A tryptophan in a loop near the N terminus marks this site on 3-isopropylmalate dehydratase from Sphingomonas. Around it lie hydrophobic helix surfaces and several charged side chains. The binder is a nanobody, numbered sequentially along its chain. All structures here are computed, so read every effect on binding as a prediction, not a measurement.

Target: MTPWRPLSARAAVLASPDIDTDKILPARFMKGLERHGLGVHLFADVRTGDPAYALAADRAIIVAGRNFGSGSSREHAVWALTGHGIRCVIAPSFGSIFAGNAASNGLLLATVSDADLATLADHLAAVPDAPVAVDLHAQEIRTGNIMVGFAIDPAVREALIAGLDDIGRTLRHQDAIAAYEAAH

Starting nanobody: QVQLVESGGGSVQAGGSLRLSCAASGSFDYVLILGWFRQAPGKEREGVAALLRINGETYYADSVKGRFTVSLDNAKNTVYLQMNSLKPEDTALYYCAAYALLKEGSSSFRLIKYWGQGTQVTVSA

Predicted starting complex, target first:
């Protein structure tokens, strides 16, 4: 199997349900054609009243409540997340349109049970700087002594693995090809 | 939707160095994997190096490990291949490649490969 290394990063816990796309990126920032530069506006309306939404730059993972990314169909919310440096959201469920936009923009969505989300959130509340490892190949999330499984859209997982296999297969064959050509 | 333009190729003596650049334009945020490939005359195209955007991990062919380094400058949408200690065996046309995830319908995805036009690297003995 192709050597996919787990994403390992610190996480932000936003355990509230129904964090919608307007909360993620207020509509007033959606007027431009620019997709870059939106990351500075991530959670702009809520972060002044709740510091949990003022994510540090080293938080590449969000642990969130159910129905993350609910609301409108615009990709701008995904661009705000990726532009801020978020690479993965772990939640019990996602808004369907948001989920469709996330994969094609390089944002990994990992679905866990409500019980496993609570376990992760409780651990991260006690140890906020704990690294969280998201292993796409094993479909496991690990932090401290905790290991939980996650689901991802099977079509998305297959496409990512196929890309890694395509490159990794070619990279692994080069020594054998070179040795054969040198001997012949 | 992704356009790739390579530059930085040329002729160099064995033991020398070159730095290839690949400027990307268009829907660069949809790109999940960036890679460098090469094709020598009469041989099949082969992978040289890859970079995963999601976690920054890099992968190299065994024949170039320790000599080549792939990197990404997100601000300039530019992928680099630093090639050191070049050998005549490294002579090839070098291509930048981008692997992007295209959504096709409600529950299916397709991995699309985009290719640059290539830049020639020639290493003389």
């Amino acid at each position: 199997m192709t050597p996919w290394r787990p994403l390992s990063a610190r996480a932000a816990v936003l355990a509230s349900p129904d964090i919608d796309t307007d909360k993620i990126l207020p509509a007033r920032f959606m007027k431009g054609l620019e997709r870059h530069g939106l990351g500075v506006h991530l959670f702009a309306d809520v972060r002044t009243g709740d510091p949990a939404y003022a994510l540090a730059a080293d938080r590449a993972i969000i642990v969130a409540g159910r129905n993350f990314g609910s609301g409108s169909s615009r990709e701008h919310a995904v661009w705000a997340l990726t532009g801020h440096g978020i690479r993965c959201v772990i939640a019990p469920s996602f808004g369907s349109i948001f989920a469709g936009n996330a994969a094609s923009n390089g944002l990994l969505l990992a679905t866990v049970s409500d019980a496993d989300l609570a376990t992760l959130a409780d651990h991260l509340a006690a140890v906020p700087d704990a690294p969280v490892a998201v292993d796409l190949h094993a479909q496991e999330i690990r932090t401290g002594n905790i290991m939980v499984g996650f689901a991802i859209d099977p079509a998305v997982r297959e496409a990512l693995i196929a890309g890694l296999d395509d490159i990794g297969r070619t990279l692994r064959h080069q020594d054998a090809i070179a040795a054969y050509e040198a001997a012949h | 939707q992704v356009q790739l333009v390579e530059s930085g190729g040329g002729s160099v003596q064995a033991g020398g160095s070159l730095r290839l650049s690949c400027a990307a334009s268009g829907s660069f945020d949809y790109v999940l994997i960036l890679g460098w490939f090469r094709q020598a005359p009469g041989k099949e195209r082969e992978g040289v190096a890859a970079l995963l955007r999601i976690n920054g991990e890099t992968y190299y062919a065994d024949s170039v490990k320790g000599r080549f380094t792939v990197s990404l400058d997100n601000a300039k949408n530019t992928v680099y291949l630093q090639m050191n200690s070049l050998k005549p065996e490294d002579t090839a046309l070098y291509y930048c490649a981008a692997y992007a995830l295209l959504k096709e319908g409600s529950s299916s995805f397709r991995l699309i490969k985009y290719w640059g036009q290539g830049t020639q690297v020639t290493v003389s003995a």

The starting nanobody serves as the current lead until a design improves on it.

## Design 1: position 59

What does Tyr59Gln do in CDR2?

Result: It is predicted to strengthen binding and becomes the current lead. The tyrosine lay against target Pro3 and hydrogen-bonded to its backbone. Glutamine bonds to the backbone of Thr2 instead and rests on Trp4, which binder Glu57 now also reaches. A slimmer polar side chain may fit this loop more closely.

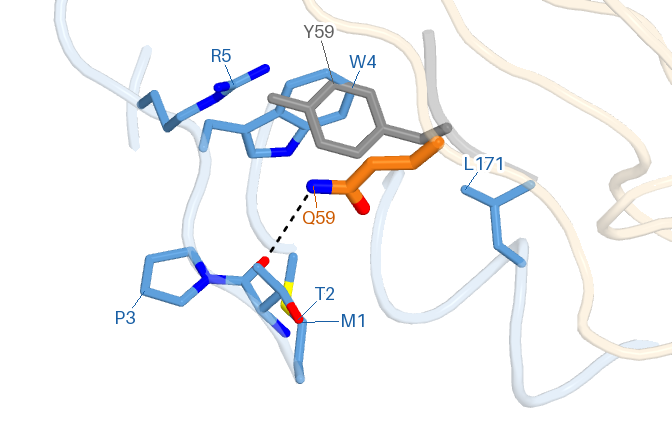
Tyr59Gln beside target Thr2, Pro3 and Trp4, with the old side chain gray, the new one orange and the target blue. The close-ups each come from a single predicted structure, whose polar contacts are dashed; a bond that most other predictions lack is treated as absent in the text.

## Design 2: positions 27 and 111

How does Ser27Gly + Leu111Pro fare, in CDR1 and CDR3?

Result: Weaker binding is predicted. Binder residue 27 slips from target Arg35, and proline only grazes Ala159 where leucine lay against Gly163. The pose shifts, and binder Phe109 leaves target Ala155. Both swaps change backbone flexibility, and either could be responsible.

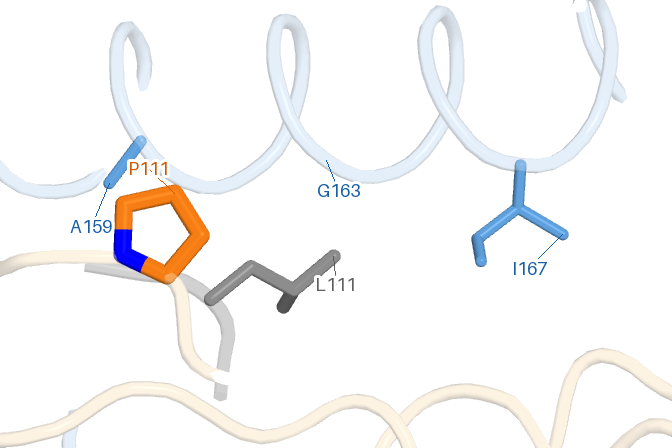
Leu111Pro near target Ala159, Gly163 and Ile167.

## Design 3: position 30

What happens with Tyr30Leu in CDR1?

Result: The swap is predicted to weaken binding. Tyrosine lay against target Arg35 and Asn105, whereas leucine merely brushes Ser104. A ring with a hydroxyl probably suits this polar patch better than a shorter aliphatic group.

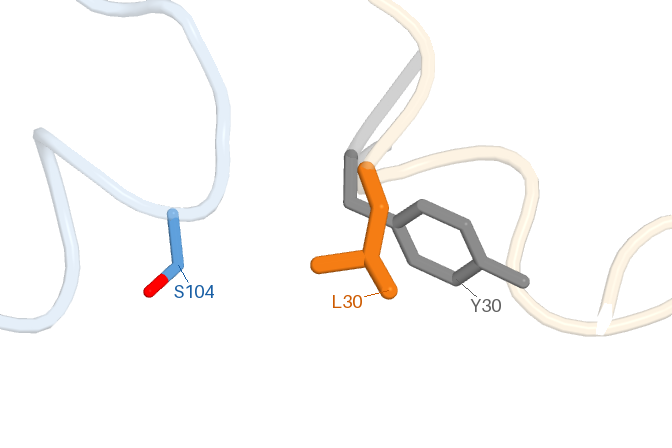
Tyr30Leu by target Ser104, with the old binder laid onto the new pose.

## Design 4: positions 54 and 101

What follows from Ile54Thr in CDR2 with CDR3's swap, together Ile54Thr + Leu101Phe?

Result: Predicted binding weakens sharply, and no reliable pose emerges. Isoleucine sat against target Leu7 and Leu108, and leucine against Ala103. Threonine offers less hydrophobic surface and phenylalanine needs more room, but this pair cannot separate the effects.

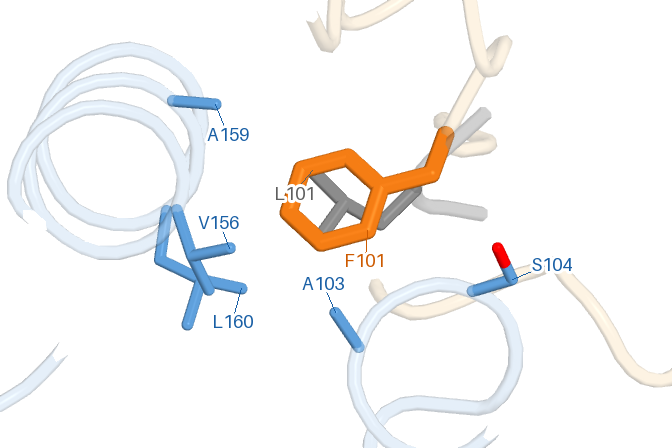
Leu101Phe among target Ala103, Val156, Ala159 and Leu160.

## Design 5: position 55

How does Asn55Asp affect CDR2?

Result: It is expected to weaken binding, and its pose is uncertain. Asparagine hydrogen-bonded to the backbone of target Arg5 and touched Leu7. Aspartate cannot donate a side-chain hydrogen bond and brings a charge near that leucine, either of which might be costly.

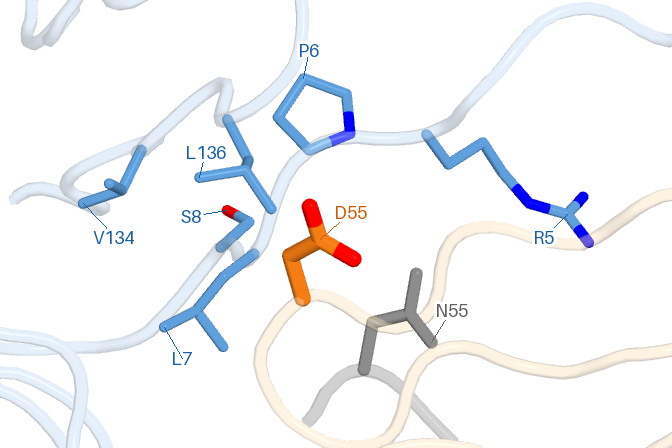
Asn55Asp near target Arg5, Pro6 and Leu7.

## Design 6: position 99

What about Tyr99His in CDR3?

Result: Much weaker binding is predicted, with no dependable pose. Tyrosine rested on target Ile167, and in the starting model also hydrogen-bonded to Asp166. Histidine is shorter and more polar, so it may cover that helix poorly.

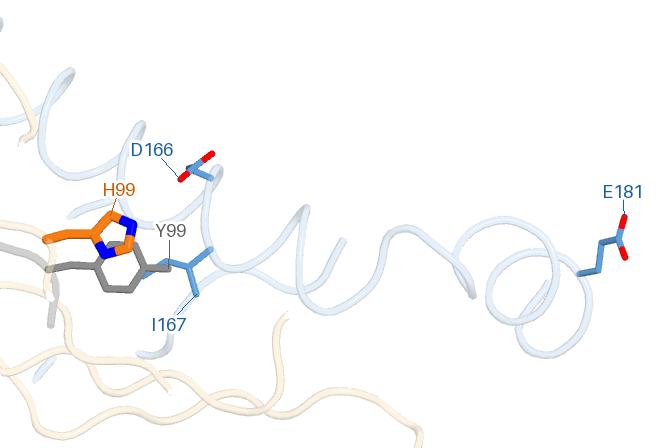
Tyr99His beside target Asp166 and Ile167.

## Design 7: position 32

What comes of Leu32Tyr in CDR1?

Result: The models predict stronger binding, and this becomes the current lead. Tyrosine keeps leucine's contacts with target Gly106 and Leu160, reaches Leu108 and hydrogen-bonds to the backbone of Ala103. It seems to suit a hydrophobic spot with a backbone partner at its edge.

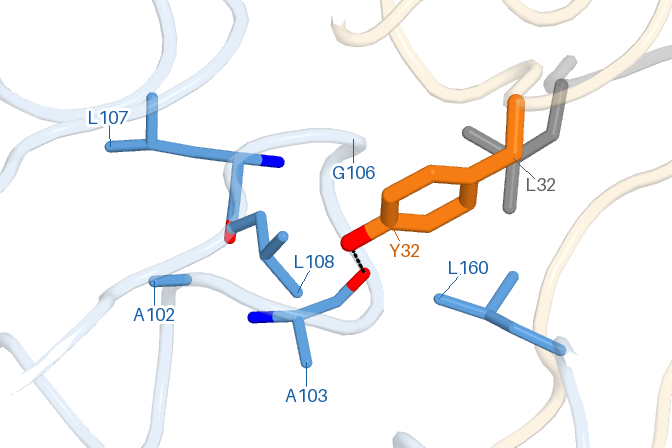
Leu32Tyr among target Ala103, Gly106, Leu108 and Leu160.

## Design 8: position 57

How does Glu57Ile change things in CDR2?

Result: The swap is predicted to weaken binding greatly, and no pose can be trusted. Glutamate lay along target Trp4 and Arg5, and formed a salt bridge with that arginine in the starting model. Isoleucine lacks both its reach and its charge, a plausible cause.

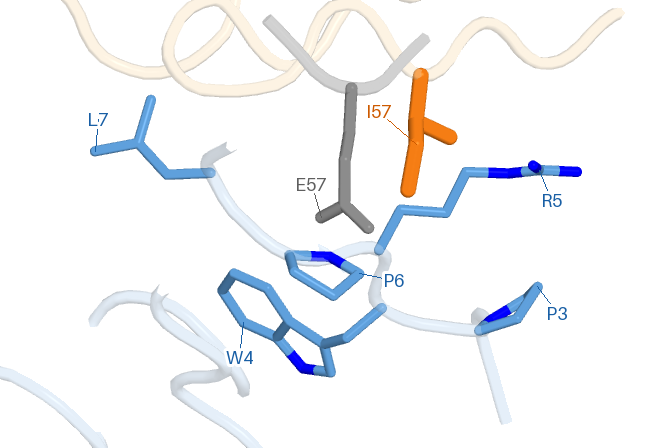
Glu57Ile next to target Trp4 and Arg5.

## Design 9: positions 27 and 57

What does Ser27Asn + Glu57Asn do across CDR1 and CDR2?

Result: Binding is predicted to weaken. Binder residue 27, previously without a steady partner, only skims target Arg35. Asn57 hardly reaches Trp4 and Arg5, where glutamate sat firmly. A new salt bridge from binder Asp29 to target Arg35 does not make up the difference. Losing glutamate is the likelier cause, though the swaps come together.

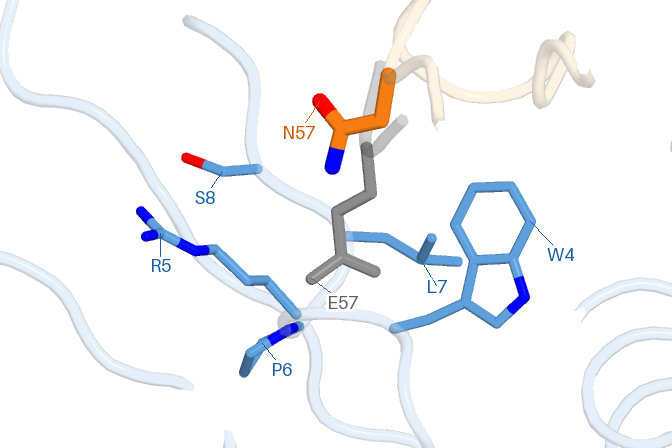
Glu57Asn near target Trp4, Arg5 and Pro6.

## Design 10: position 57 again

How does Glu57Trp compare?

Result: A large loss of binding is predicted. Tryptophan touches target Thr2 and Arg5 but gives up Trp4, as do binder Ala50 and Gln59. Hydrophobic, polar and aromatic replacements have all fallen short here, suggesting that glutamate's charge and slender shape matter.

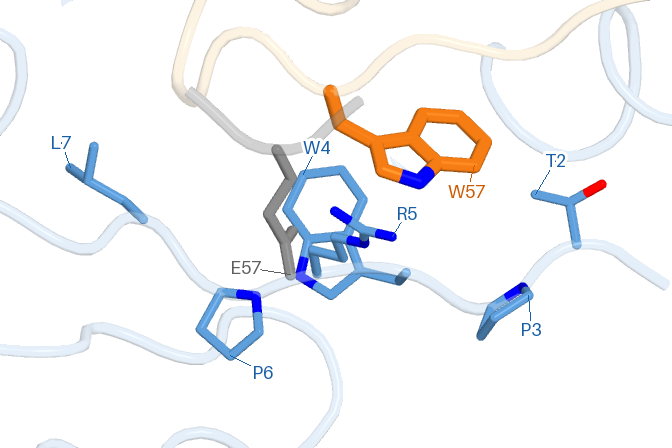
Glu57Trp beside target Thr2, Trp4 and Arg5.

## Design 11: positions 29 and 59

What is the effect of Asp29Asn + Gln59Tyr, in CDR1 and CDR2?

Result: Predicted binding is about the same, so the current lead stays. Asn29 settles on target Ser104, where aspartate had only glancing contacts nearby. Tyr59 trades Trp4 for Thr2, Leu164 and a hydrogen bond to the Pro3 backbone, and the pose shifts. Since glutamine was favored earlier, a gain at 29 may be masking a loss at 59.

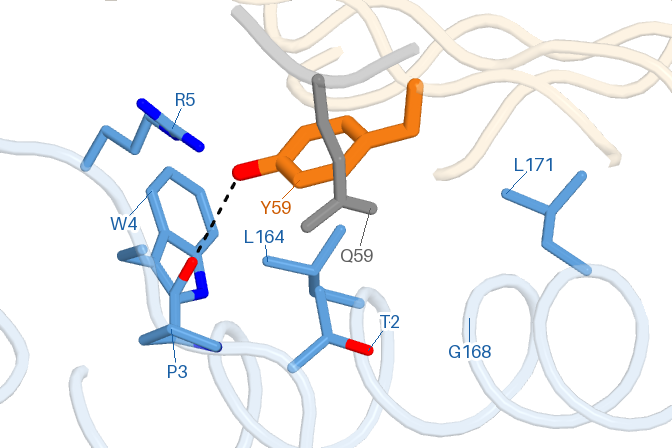
Gln59Tyr near target Thr2, Pro3, Trp4 and Leu164.

## Design 12: position 101

What does Leu101Phe do alone?

Result: It is predicted to weaken binding substantially. The ring retains leucine's contacts with target Ala103 and Leu160 and adds Ala159. However, binder Tyr32 loses its hydrogen bond to Ala103 and its contact with Gly106, so the extra bulk may disturb this neighbor. The swap could also account for design 4, leaving Ile54Thr unresolved.

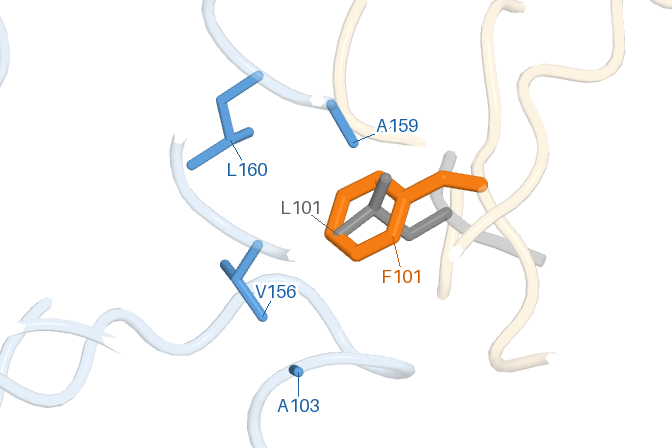
Leu101Phe against target Ala103, Ala159 and Leu160.

## Design 13: positions 54 and 55

How does Ile54Phe + Asn55Thr fare in CDR2?

Result: The pair is predicted to strengthen binding and is carried into the current lead. Isoleucine touched target Leu108, while phenylalanine also spans Leu7, Arg87 and Cys88. Threonine rests on Leu7, which asparagine was by now only brushing. Fuller cover of this largely hydrophobic patch probably helps, though neither swap is tested alone.

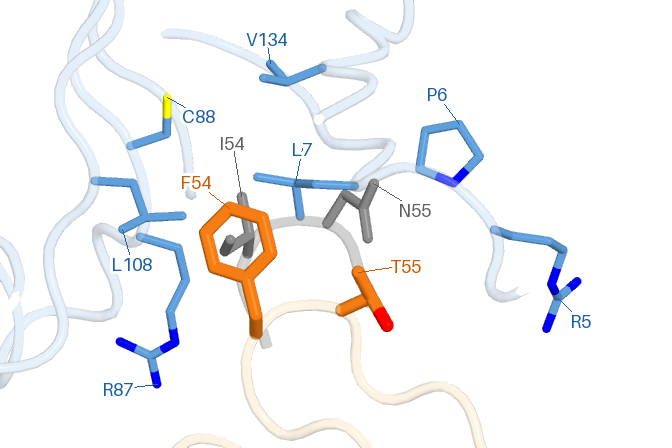
Ile54Phe and Asn55Thr by target Leu7, Arg87, Cys88 and Leu108.

## Design 14: positions 32 and 59

What happens when Tyr32Leu + Gln59Tyr restores two starting residues?

Result: Binding is expected to weaken markedly. Leu32 keeps only target Leu160, losing the Ala103 hydrogen bond and the packing around it. Tyr59 moves from Thr2, Pro3 and Trp4 to Arg5, while binder Glu57 loses Trp4 and its bond to the Arg5 backbone. This agrees with designs 1 and 7, although each swap's share is unknown.

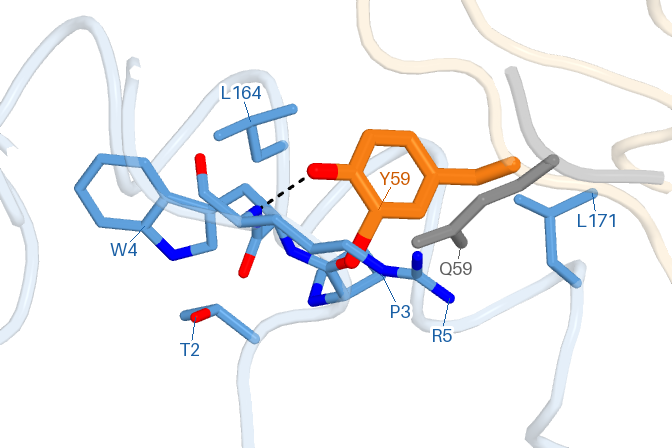
Gln59Tyr near target Thr2, Pro3, Trp4 and Arg5.

## Design 15: positions 29 and 52

What does Asp29Asn + Leu52Val bring to CDR1 and CDR2?

Result: Stronger binding is predicted, and both swaps are kept. Asn29 again rests on target Ser104, and binder Tyr30 gains a backbone-to-backbone hydrogen bond with that serine. Valine preserves leucine's contacts with Trp4 and Leu164. A neutral residue at 29 may let CDR1 settle closer, but the smaller valine could contribute too.

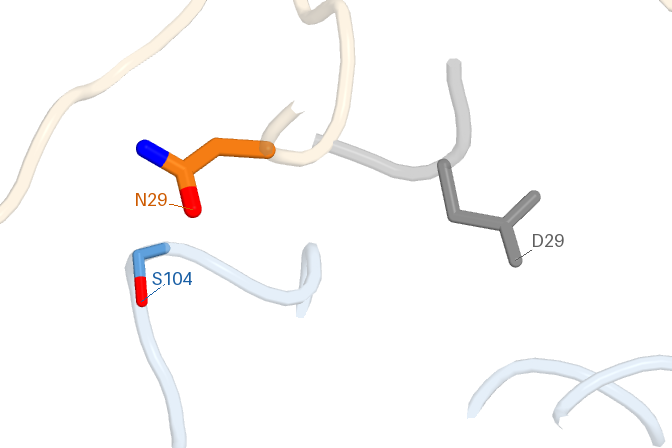
Asp29Asn by target Ser104, with the old binder laid onto the new pose.

## The best design

Design 15 is the best overall, with a confidently modelled interface and much stronger predicted binding than the start. It carries Asp29Asn + Leu32Tyr + Leu52Val + Ile54Phe + Asn55Thr + Tyr59Gln.

Final nanobody: QVQLVESGGGSVQAGGSLRLSCAASGSFNYVYILGWFRQAPGKEREGVAALVRFTGETQYADSVKGRFTVSLDNAKNTVYLQMNSLKPEDTALYYCAAYALLKEGSSSFRLIKYWGQGTQVTVSA

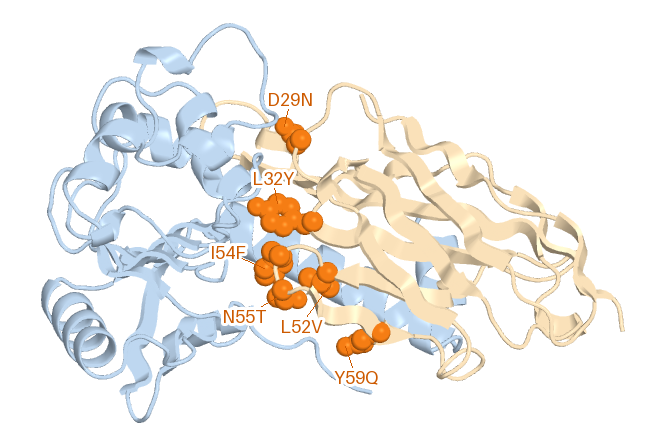
The whole final complex, with the target pale blue, the binder pale orange and side chains that differ from the start as orange spheres.

## What this target wants

Along the target's N-terminal loop, the predictions favor slender polar side chains: binder Glu57 pairing with Arg5, and Gln59 bonding to the backbone, both resting on Trp4. Nearby they favor, as a pair, an aromatic at 54 against target Leu108 and threonine at 55 against Leu7.

Around target residues 103 to 106, they favor tyrosines at binder positions 30 and 32, with Tyr32 combining hydrophobic packing and a hydrogen bond to the target backbone. Asn29 and Val52 are supported only together.

On the target's helices, binder Tyr99 covers Ile167 and bonds to Asp166, while a modest aliphatic residue suits 101. Binder Ile33, Phe109 and the Lys113 salt bridge to target Asp166 also take part, but are never varied.

The predictions argue against replacing binder Glu57, shrinking the tyrosines at 30, 32 or 99, placing aspartate at 55, or crowding 101 with phenylalanine.